# Binding an acidic, partly hydrophobic face of acyl carrier protein

How does a protein bind a surface where greasy side chains lie among negative charges? Covering the greasy groups is favorable, but stripping water from the neighboring carboxylates is costly. Acyl carrier protein from Actinomycetota poses this problem for a 94-residue minibinder. All structures and binding effects described here are computed, not measured.

Target sequence: MATTTITRENVEARVVETIAELGPDPAAVTPDATFESLDVDSLDLVELTQVVEDEFGVAIPSEDAVKLKTVGDAIEYVVAHGS

Starting binder: SHYLKEFVKRAKGAAEIVNYLINNFGFNKESLKVWLLVHRDVKKDYKKFLKEIKGLGLSEEEAVEIFKNMMRKKLPGFPDYIVDFMVYTIAYPQ

The predicted pose of the binder on its target:
């Protein structure tokens, strides 16, 4: 499976795009924004993890996903766990 | 249907919902992705639906039943129990 090169820029762009597709105003989807503030629920987060795994090859198991509170947390996780 | 609603209401997080799809409905990674994509769109429809019925005096249960029947018609490619489960996860979030 081909994956996209992991850079902070690529990861941020894809994460923000994915969250905006869930409904939030793109302008509100900033690294400091909490998933709670964006009305992103736990199943929405599962969808985000699937997109990230497919795009970047980084798995986010459920035990780690529950610890992610902000958009920035998700970006940092993917960057830190990327090959 | 009553069992599915009660299960969803008592589920303690997304992991229990996903495990139910896999273990009881036989979902794999691909079908889970499809279901999650549809789920986000149905959630948007539910929010619009609630605004449209505001002030009509419907109970929560009545509103969920009406919306569930609407989604069964809109999503004929899914078995009714799959649609019902999806609607319950939206109406009774974890």
């Amino acid at each position: 499976m081909a994956t996209t090169t992991i850079t902070r820029e690529n990861v941020e762009a894809r994460v923000v795009e994915t969250i905006a597709e869930l409904g939030p105003d793109p302008a509100a989807v900033t690294p400091d924004a909490t998933f709670e503030s964006l009305d992103v629920d736990s199943l929405d987060l599962v969808e985000l993890t699937q997109v990230v795994e497919d795009e970047f090859g980084v798995a986010i198991p459920s035990e780690d996903a529950v610890k992610l509170k902000t958009v920035g947390d998700a970006i940092e996780y993917v960057v830190a766990h990327g090959s | 249907s009553h069992y599915l609603k009660e299960f969803v209401k008592r589920a303690k997080g997304a992991a229990e919902i996903v495990n139910y799809l896999i273990n009881n409905f036989g979902f794999n990674k691909e079908s889970l992705k499809v279901w999650l994509l549809v789920h986000r769109d149905v959630k948007k429809d539910y929010k619009k639906f609630l605004k449209e019925i505001k002030g009509l005096g419907l109970s929560e249960e009545e509103a969920v039943e009406i919306f569930k029947n609407m989604m069964r018609k809109k999503l004929p490619g899914f078995p009714d129990y799959i649609v019902d489960f999806m609607v319950y996860t939206i109406a009774y979030p974890q």

The target offers hydrophobic Leu22, Leu43 and Val46 amid acidic Glu21, Asp39, Asp41, Asp44, Glu47 and Asp54. The binder meets them mainly with helices 2 and 3. Every mutation is in the binder, and each variant is made from and compared with the reference, the best design so far.

## The contact faces of helices 2 and 3

What does p.Ala14Met do in helix 2?

Result: Computed binding goes down sharply. Ala14 rests against target Ser42 and Leu43, whereas the methionine variant cannot be placed reliably on the target. The longer side chain may crowd this close approach.

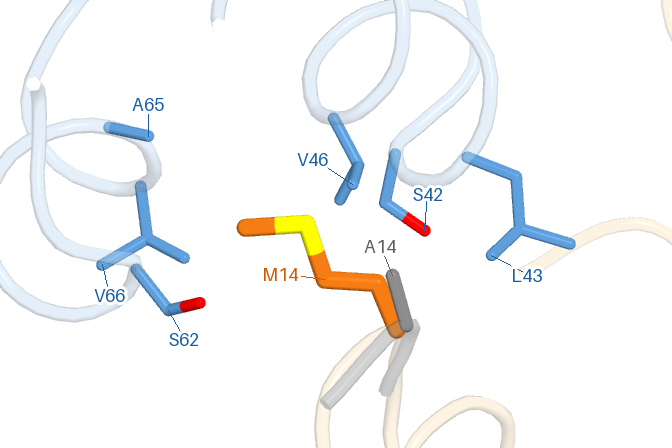
Position 14 in p.Ala14Met, with the old side chain gray, the new one orange and target residues, including Ser42, Leu43 and Val46, blue. Only one of the repeated predictions is pictured each time, with dashes for its possible hydrogen bonds; the text counts only contacts that most of the models share.

How does p.Lys44Val fare in helix 3?

Result: Predicted affinity falls. Lys44 hydrogen-bonds to the backbone of target Glu21 and lies against Leu22. Valine, short and without a side-chain donor, only grazes them, which probably accounts for the decline.

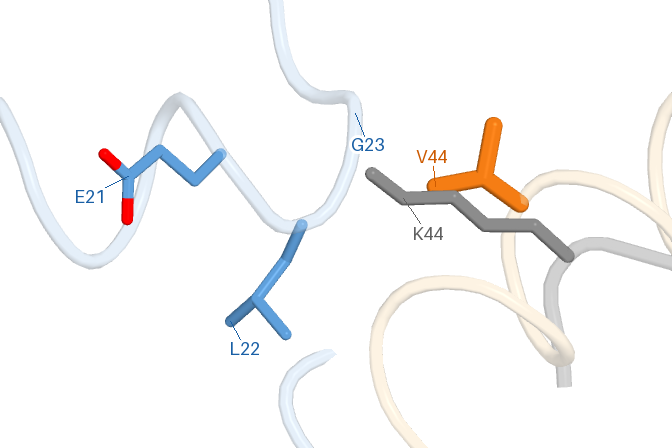
The p.Lys44Val mutation beside target Glu21, Leu22 and Gly23.

What follows from pairing p.Val18Leu in helix 2 with p.Lys47Tyr in helix 3?

Result: The predicted effect is negative. Leu18 keeps valine's contact with target Val46, while Tyr47 trades a salt bridge to target Asp39 for packing against Leu22 and Gly23. Binder Arg40 also loses its bridge to target Glu47. Lost charge pairing is a plausible cause, though neither mutation is tested alone.

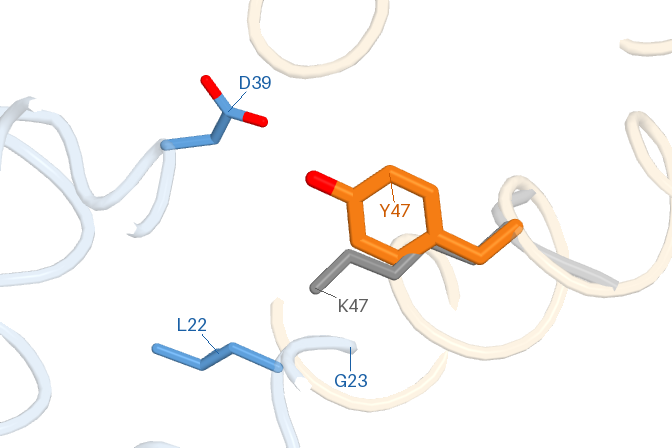
The p.Lys47Tyr mutation near target Leu22, Gly23 and Asp39, with the old binder overlaid on the new pose.

## Around the target's Asp41, Ser42 and Asp44

What happens with p.His39Arg in helix 3?

Result: The modelled interface improves greatly, and this variant becomes the reference. Histidine only leans on target Leu43. Arginine keeps that contact and adds salt bridges to Asp41 and Asp44. Its hydrocarbon stem and broad, positive tip appear well matched to a leucine flanked by acids.

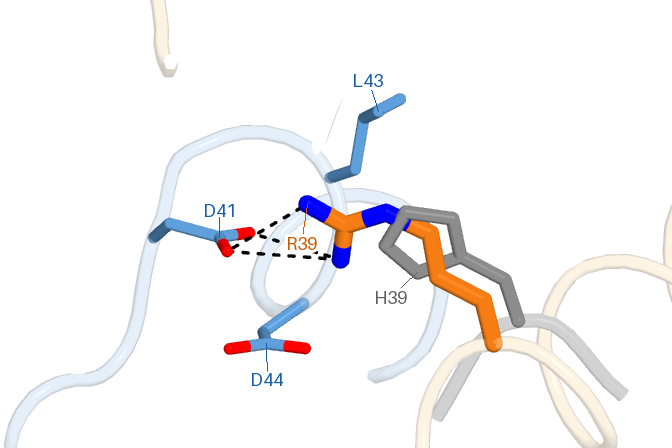
The p.His39Arg mutation with target Asp41, Leu43 and Asp44.

How do p.Lys33Glu and p.Arg39Lys act together in helix 3?

Result: Predicted affinity falls steeply. Lys39 retains arginine's partners, but Glu33 replaces a salt bridge to target Asp54 with a close pair of negative charges. Repulsion is the likely problem, although a cost from lysine cannot be excluded.

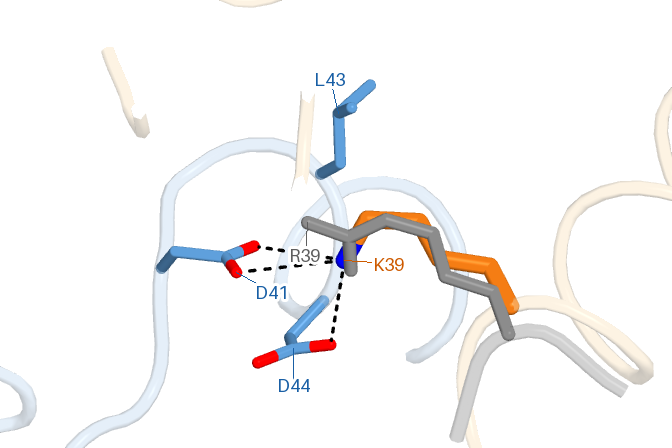
The p.Arg39Lys mutation with target Asp41, Leu43 and Asp44.

What about p.Lys43His, one turn beyond Arg39?

Result: It is predicted to be deleterious. Lys43 bridges to target Asp41 and Asp44 and hydrogen-bonds to the Asp39 backbone. Histidine manages only a hydrogen bond to Asp44, presumably because it is shorter and mostly uncharged.

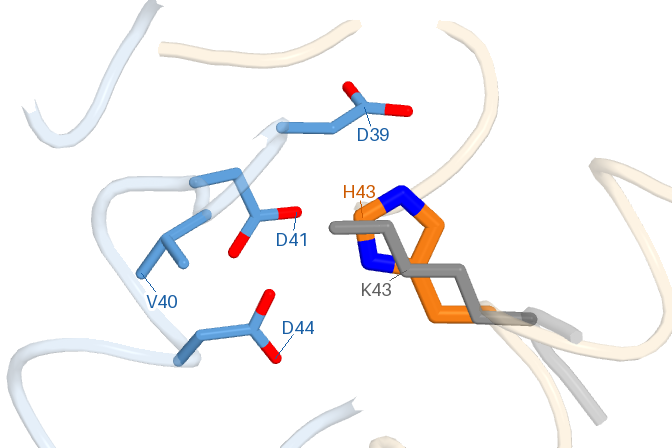
The p.Lys43His mutation near target Asp39, Asp41 and Asp44.

What comes of combining p.Ala14Gly with p.Arg39Leu?

Result: Computed binding drops a long way. No dependable bound arrangement emerges, so the new contacts are unknown. Leucine cannot form arginine's salt bridges, which suggests a cause, but this variant does not separate the two mutations.

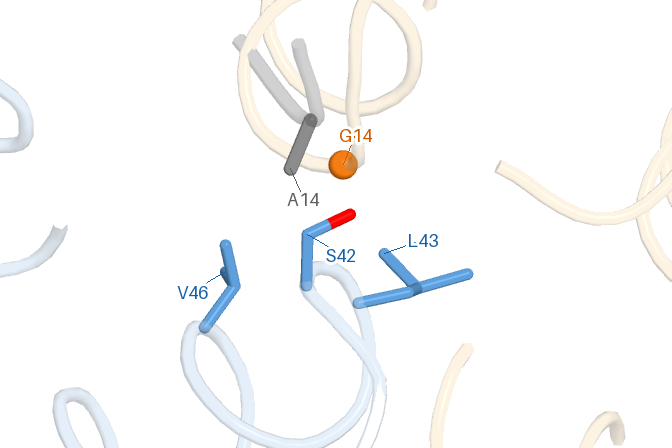
The p.Ala14Gly mutation with target Ser42, Leu43 and Val46.

How does p.Arg39Phe perform alone?

Result: The modelled interface deteriorates severely. Phenylalanine still touches target Leu43, but the bridges to Asp41 and Asp44 vanish. Hydrophobic contact alone seems a poor substitute here.

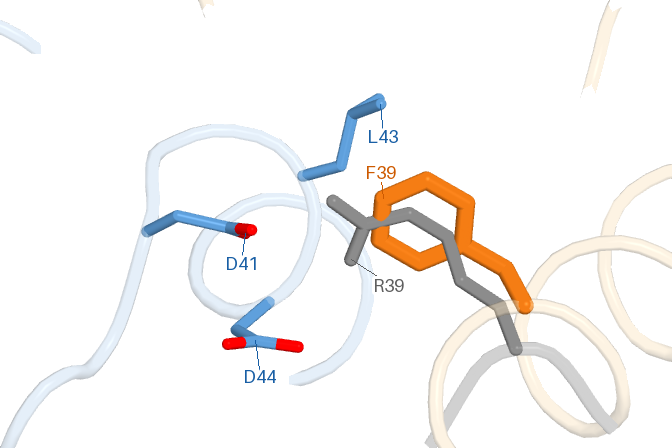
The p.Arg39Phe mutation beside target Asp41, Leu43 and Asp44.

What if p.Ala14Gly is paired with p.Leu37Arg in helix 3?

Result: Predicted affinity rises, and both mutations join Arg39 in the reference. Gly14 exchanges alanine's packing for a backbone hydrogen bond to target Ser42. Arg37, like the leucine before it, only brushes target Glu47. Glycine may ease a close approach, and arginine may add long-range attraction to the acidic surface, but neither can be credited alone.

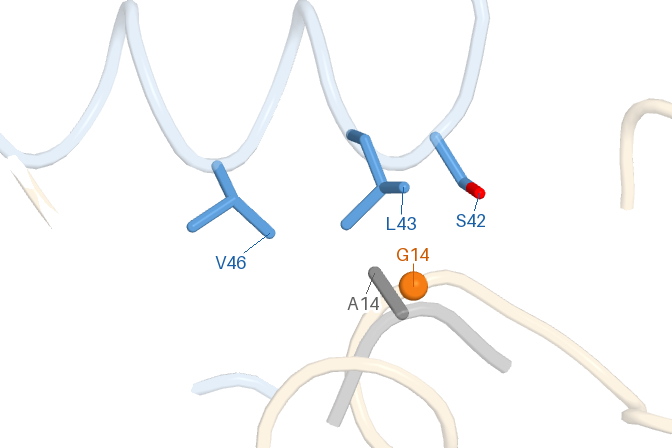
The p.Ala14Gly mutation facing target Ser42, Leu43 and Val46.

## Helix 3 and the surrounding scaffold

What do p.Phe7Val in helix 1 and p.Tyr20Phe in helix 2 do?

Result: The pair is predicted to be neutral and is not kept. Neither position has lasting contact with the target, before or after.

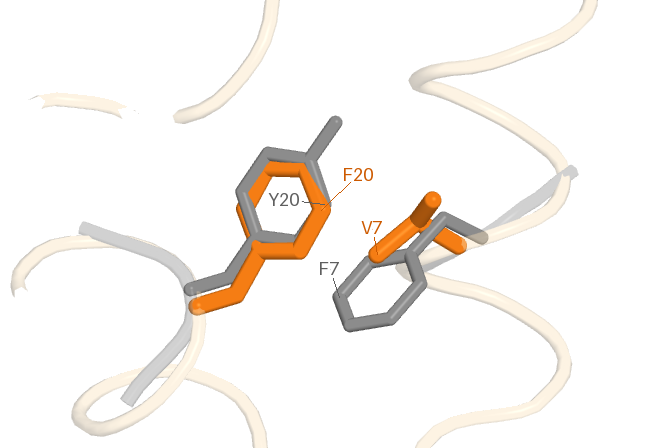
The p.Phe7Val and p.Tyr20Phe mutations, with no target residue near enough to draw.

How does the binder respond to p.Arg37Thr with p.Arg39Trp?

Result: The predicted effect is strongly negative. Thr37 loses a marginal contact with target Glu47, and Trp39 lies against target Leu43 and Asp44 without salt bridges. The parallel with phenylalanine points to position 39, though both mutations remove a positive charge.

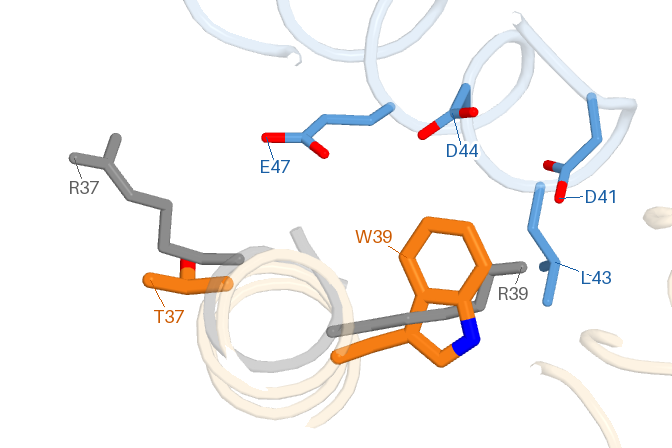
The p.Arg39Trp and p.Arg37Thr mutations with target Asp41, Leu43, Asp44 and Glu47.

What is the effect of p.Leu21Met in helix 2 with p.Asp80Lys in helix 5?

Result: Computed binding holds about level, and the reference stays. Neither the old nor the new residues engage the target steadily. Making the binder more positive does not appear to help automatically.

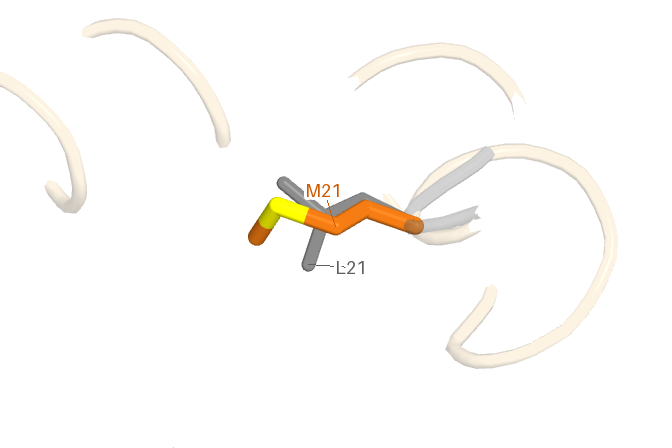
The p.Leu21Met mutation, with no target residue within drawing range.

## From the target's Glu21 and Leu22 to Leu43 and Glu47

What does p.Arg40Asn do in helix 3?

Result: Predicted affinity is essentially unchanged, and Arg40 is retained. Arginine packs against target Glu21 and Leu22 and bridges to Glu21 and Glu47. Asparagine keeps the Leu22 contact and hydrogen-bonds to Glu47, while binder Lys29 gains a bridge to target Asp54. These contacts may offset the lost charge pairs.

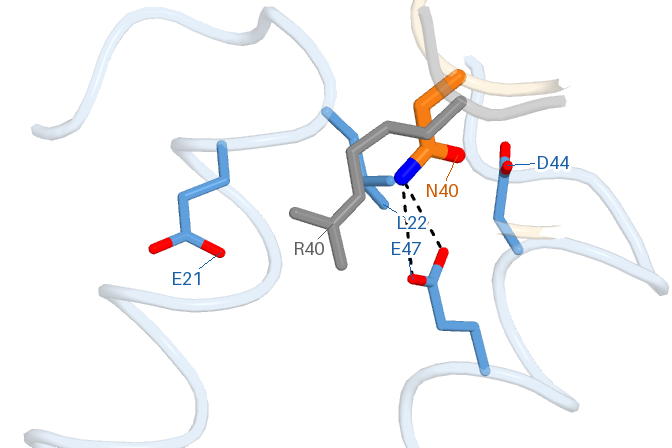
The p.Arg40Asn mutation among target Glu21, Leu22 and Glu47.

How do p.Gly14Arg and p.Arg40Lys fare together?

Result: The modelled interface deteriorates. Lys40 preserves the bridges to target Glu21 and Glu47. Arg14 swaps the backbone hydrogen bond for packing against target Ser42 and Val46, and binder Val18 loses its hold on Val46. Bulk at position 14 is the likelier cause, echoing methionine, but it is not isolated here.

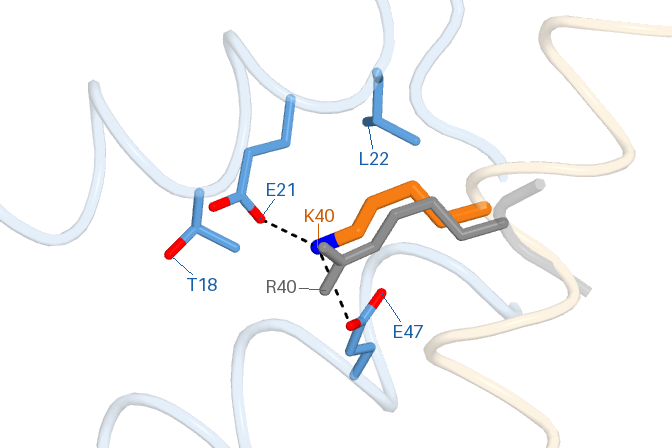
The p.Arg40Lys mutation with target Thr18, Glu21, Leu22 and Glu47.

What follows from p.Trp35Asp with p.Arg40His, both in helix 3?

Result: The combination is predicted to be highly deleterious. Asp35 gives up tryptophan's contact with target Leu43 and brings negative charge toward an acidic partner. His40 contacts target Leu22 and Gly23 instead of the glutamates, and binder Lys44 lets go of target Glu21 and Leu22. Both mutations may contribute.

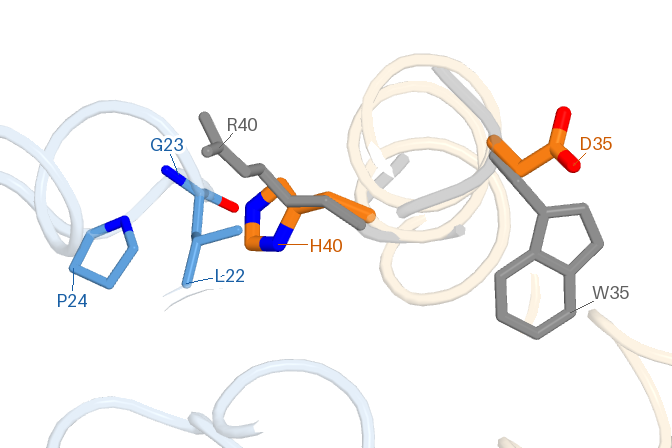
The p.Arg40His and p.Trp35Asp mutations with target Leu22, Gly23 and Pro24, the old binder superimposed on the new pose.

What about p.Ile17Tyr in helix 2 with p.Leu36Met in helix 3?

Result: Computed binding goes down. Tyr17 still meets target Leu43, but Met36 shifts from Leu43 to Val46 while staying against Glu47. Poorer enclosure of Leu43 may outweigh new hydrogen bonding between binder Gln94 and target Ser42, though either mutation could be responsible.

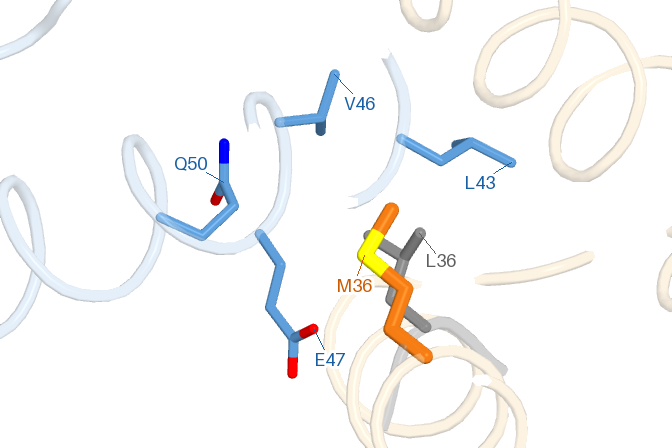
The p.Leu36Met mutation near target Leu43, Val46, Glu47 and Gln50.

How does p.Val38Ala in helix 3 compare?

Result: The predicted effect is neutral, and Val38 stays. Although next to Arg39 in sequence, neither side chain makes sustained target contact. Consecutive residues in a helix point in different directions.

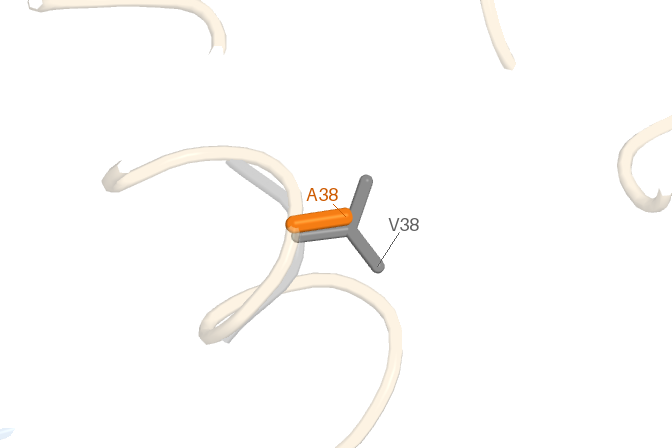
The p.Val38Ala mutation, with no target residue close enough to show.

What happens with p.Arg40Pro?

Result: Predicted affinity falls. Proline keeps only the contact with target Leu22. Unlike arginine or asparagine, it offers Glu47 no polar partner, and it may also strain helix 3.

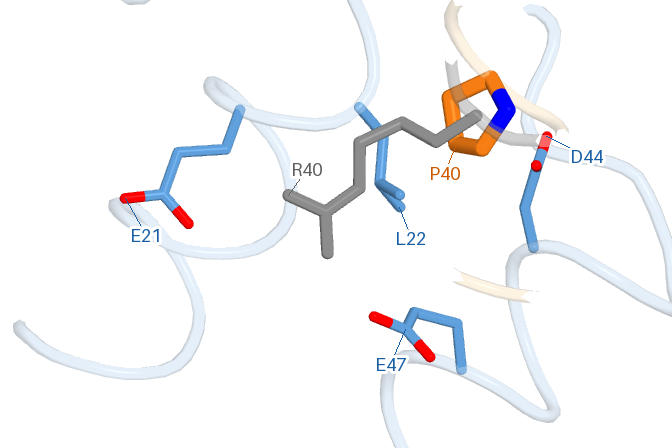
The p.Arg40Pro mutation beside target Glu21, Leu22 and Glu47.

What does p.Arg40His do on its own?

Result: The predicted effect is negative. Histidine packs against target Glu21, Leu22 and Glu47 and replaces the salt bridges with hydrogen bonds to Glu47 and the Glu21 backbone. Asparagine loses the same bridges without penalty, so these contacts do not fully explain the decline.

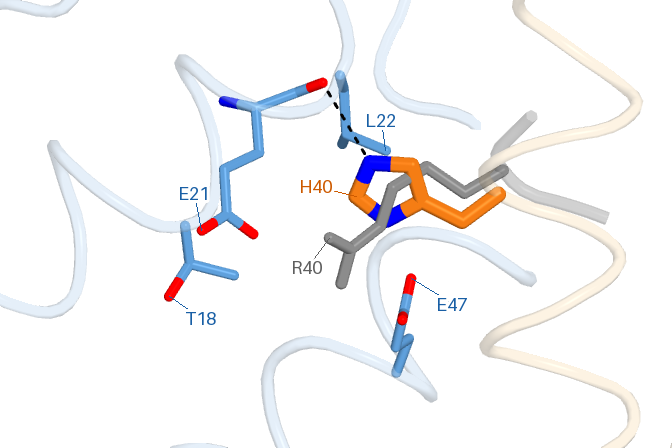
The p.Arg40His mutation with target Thr18, Glu21, Leu22 and Glu47.

## The whole interface

The best design carries p.Ala14Gly, p.Leu37Arg and p.His39Arg. Its interface is modelled with confidence, and its predicted binding is far better than that of the starting design.

Final binder: SHYLKEFVKRAKGGAEIVNYLINNFGFNKESLKVWLRVRRDVKKDYKKFLKEIKGLGLSEEEAVEIFKNMMRKKLPGFPDYIVDFMVYTIAYPQ

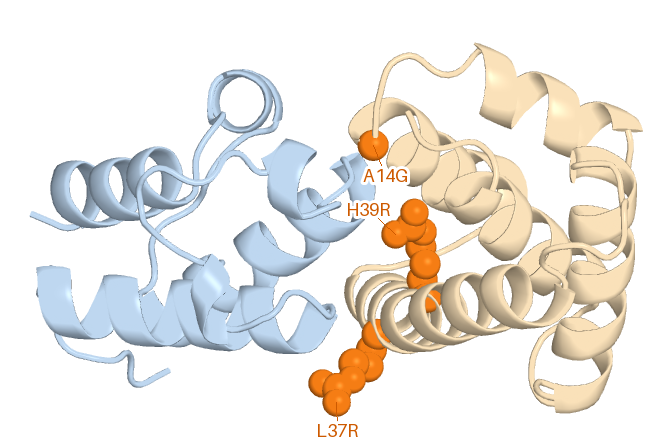
The final complex, with the target pale blue, the binder pale orange and side chains that differ from the start as orange spheres.

The predictions favor long, positive side chains along binder helix 3, placed where they reach the target's acids. The clearest case is Arg39, which pairs with target Asp41 and Asp44 while covering Leu43. Binder Lys43 serves the same acidic cluster, and Lys44 reaches the target's Glu21 backbone. Binder Lys33 and Lys47 pair with target Asp54 and Asp39, respectively, although their importance is inferred from double mutations. Position 40 accepts arginine or asparagine, but does less well with histidine or proline.

Alongside these charges, the models favor a hydrophobic cradle of binder Ile17, Trp35, Leu36 and Thr89 around target Leu43, with binder Val18 against target Val46. Position 14 appears best kept small, with glycine favored in combination with Arg37. The changes to avoid, on these predictions, are bulk at position 14, uncharged residues at 39, 43 or 44, and acidic residues on the face that meets the target.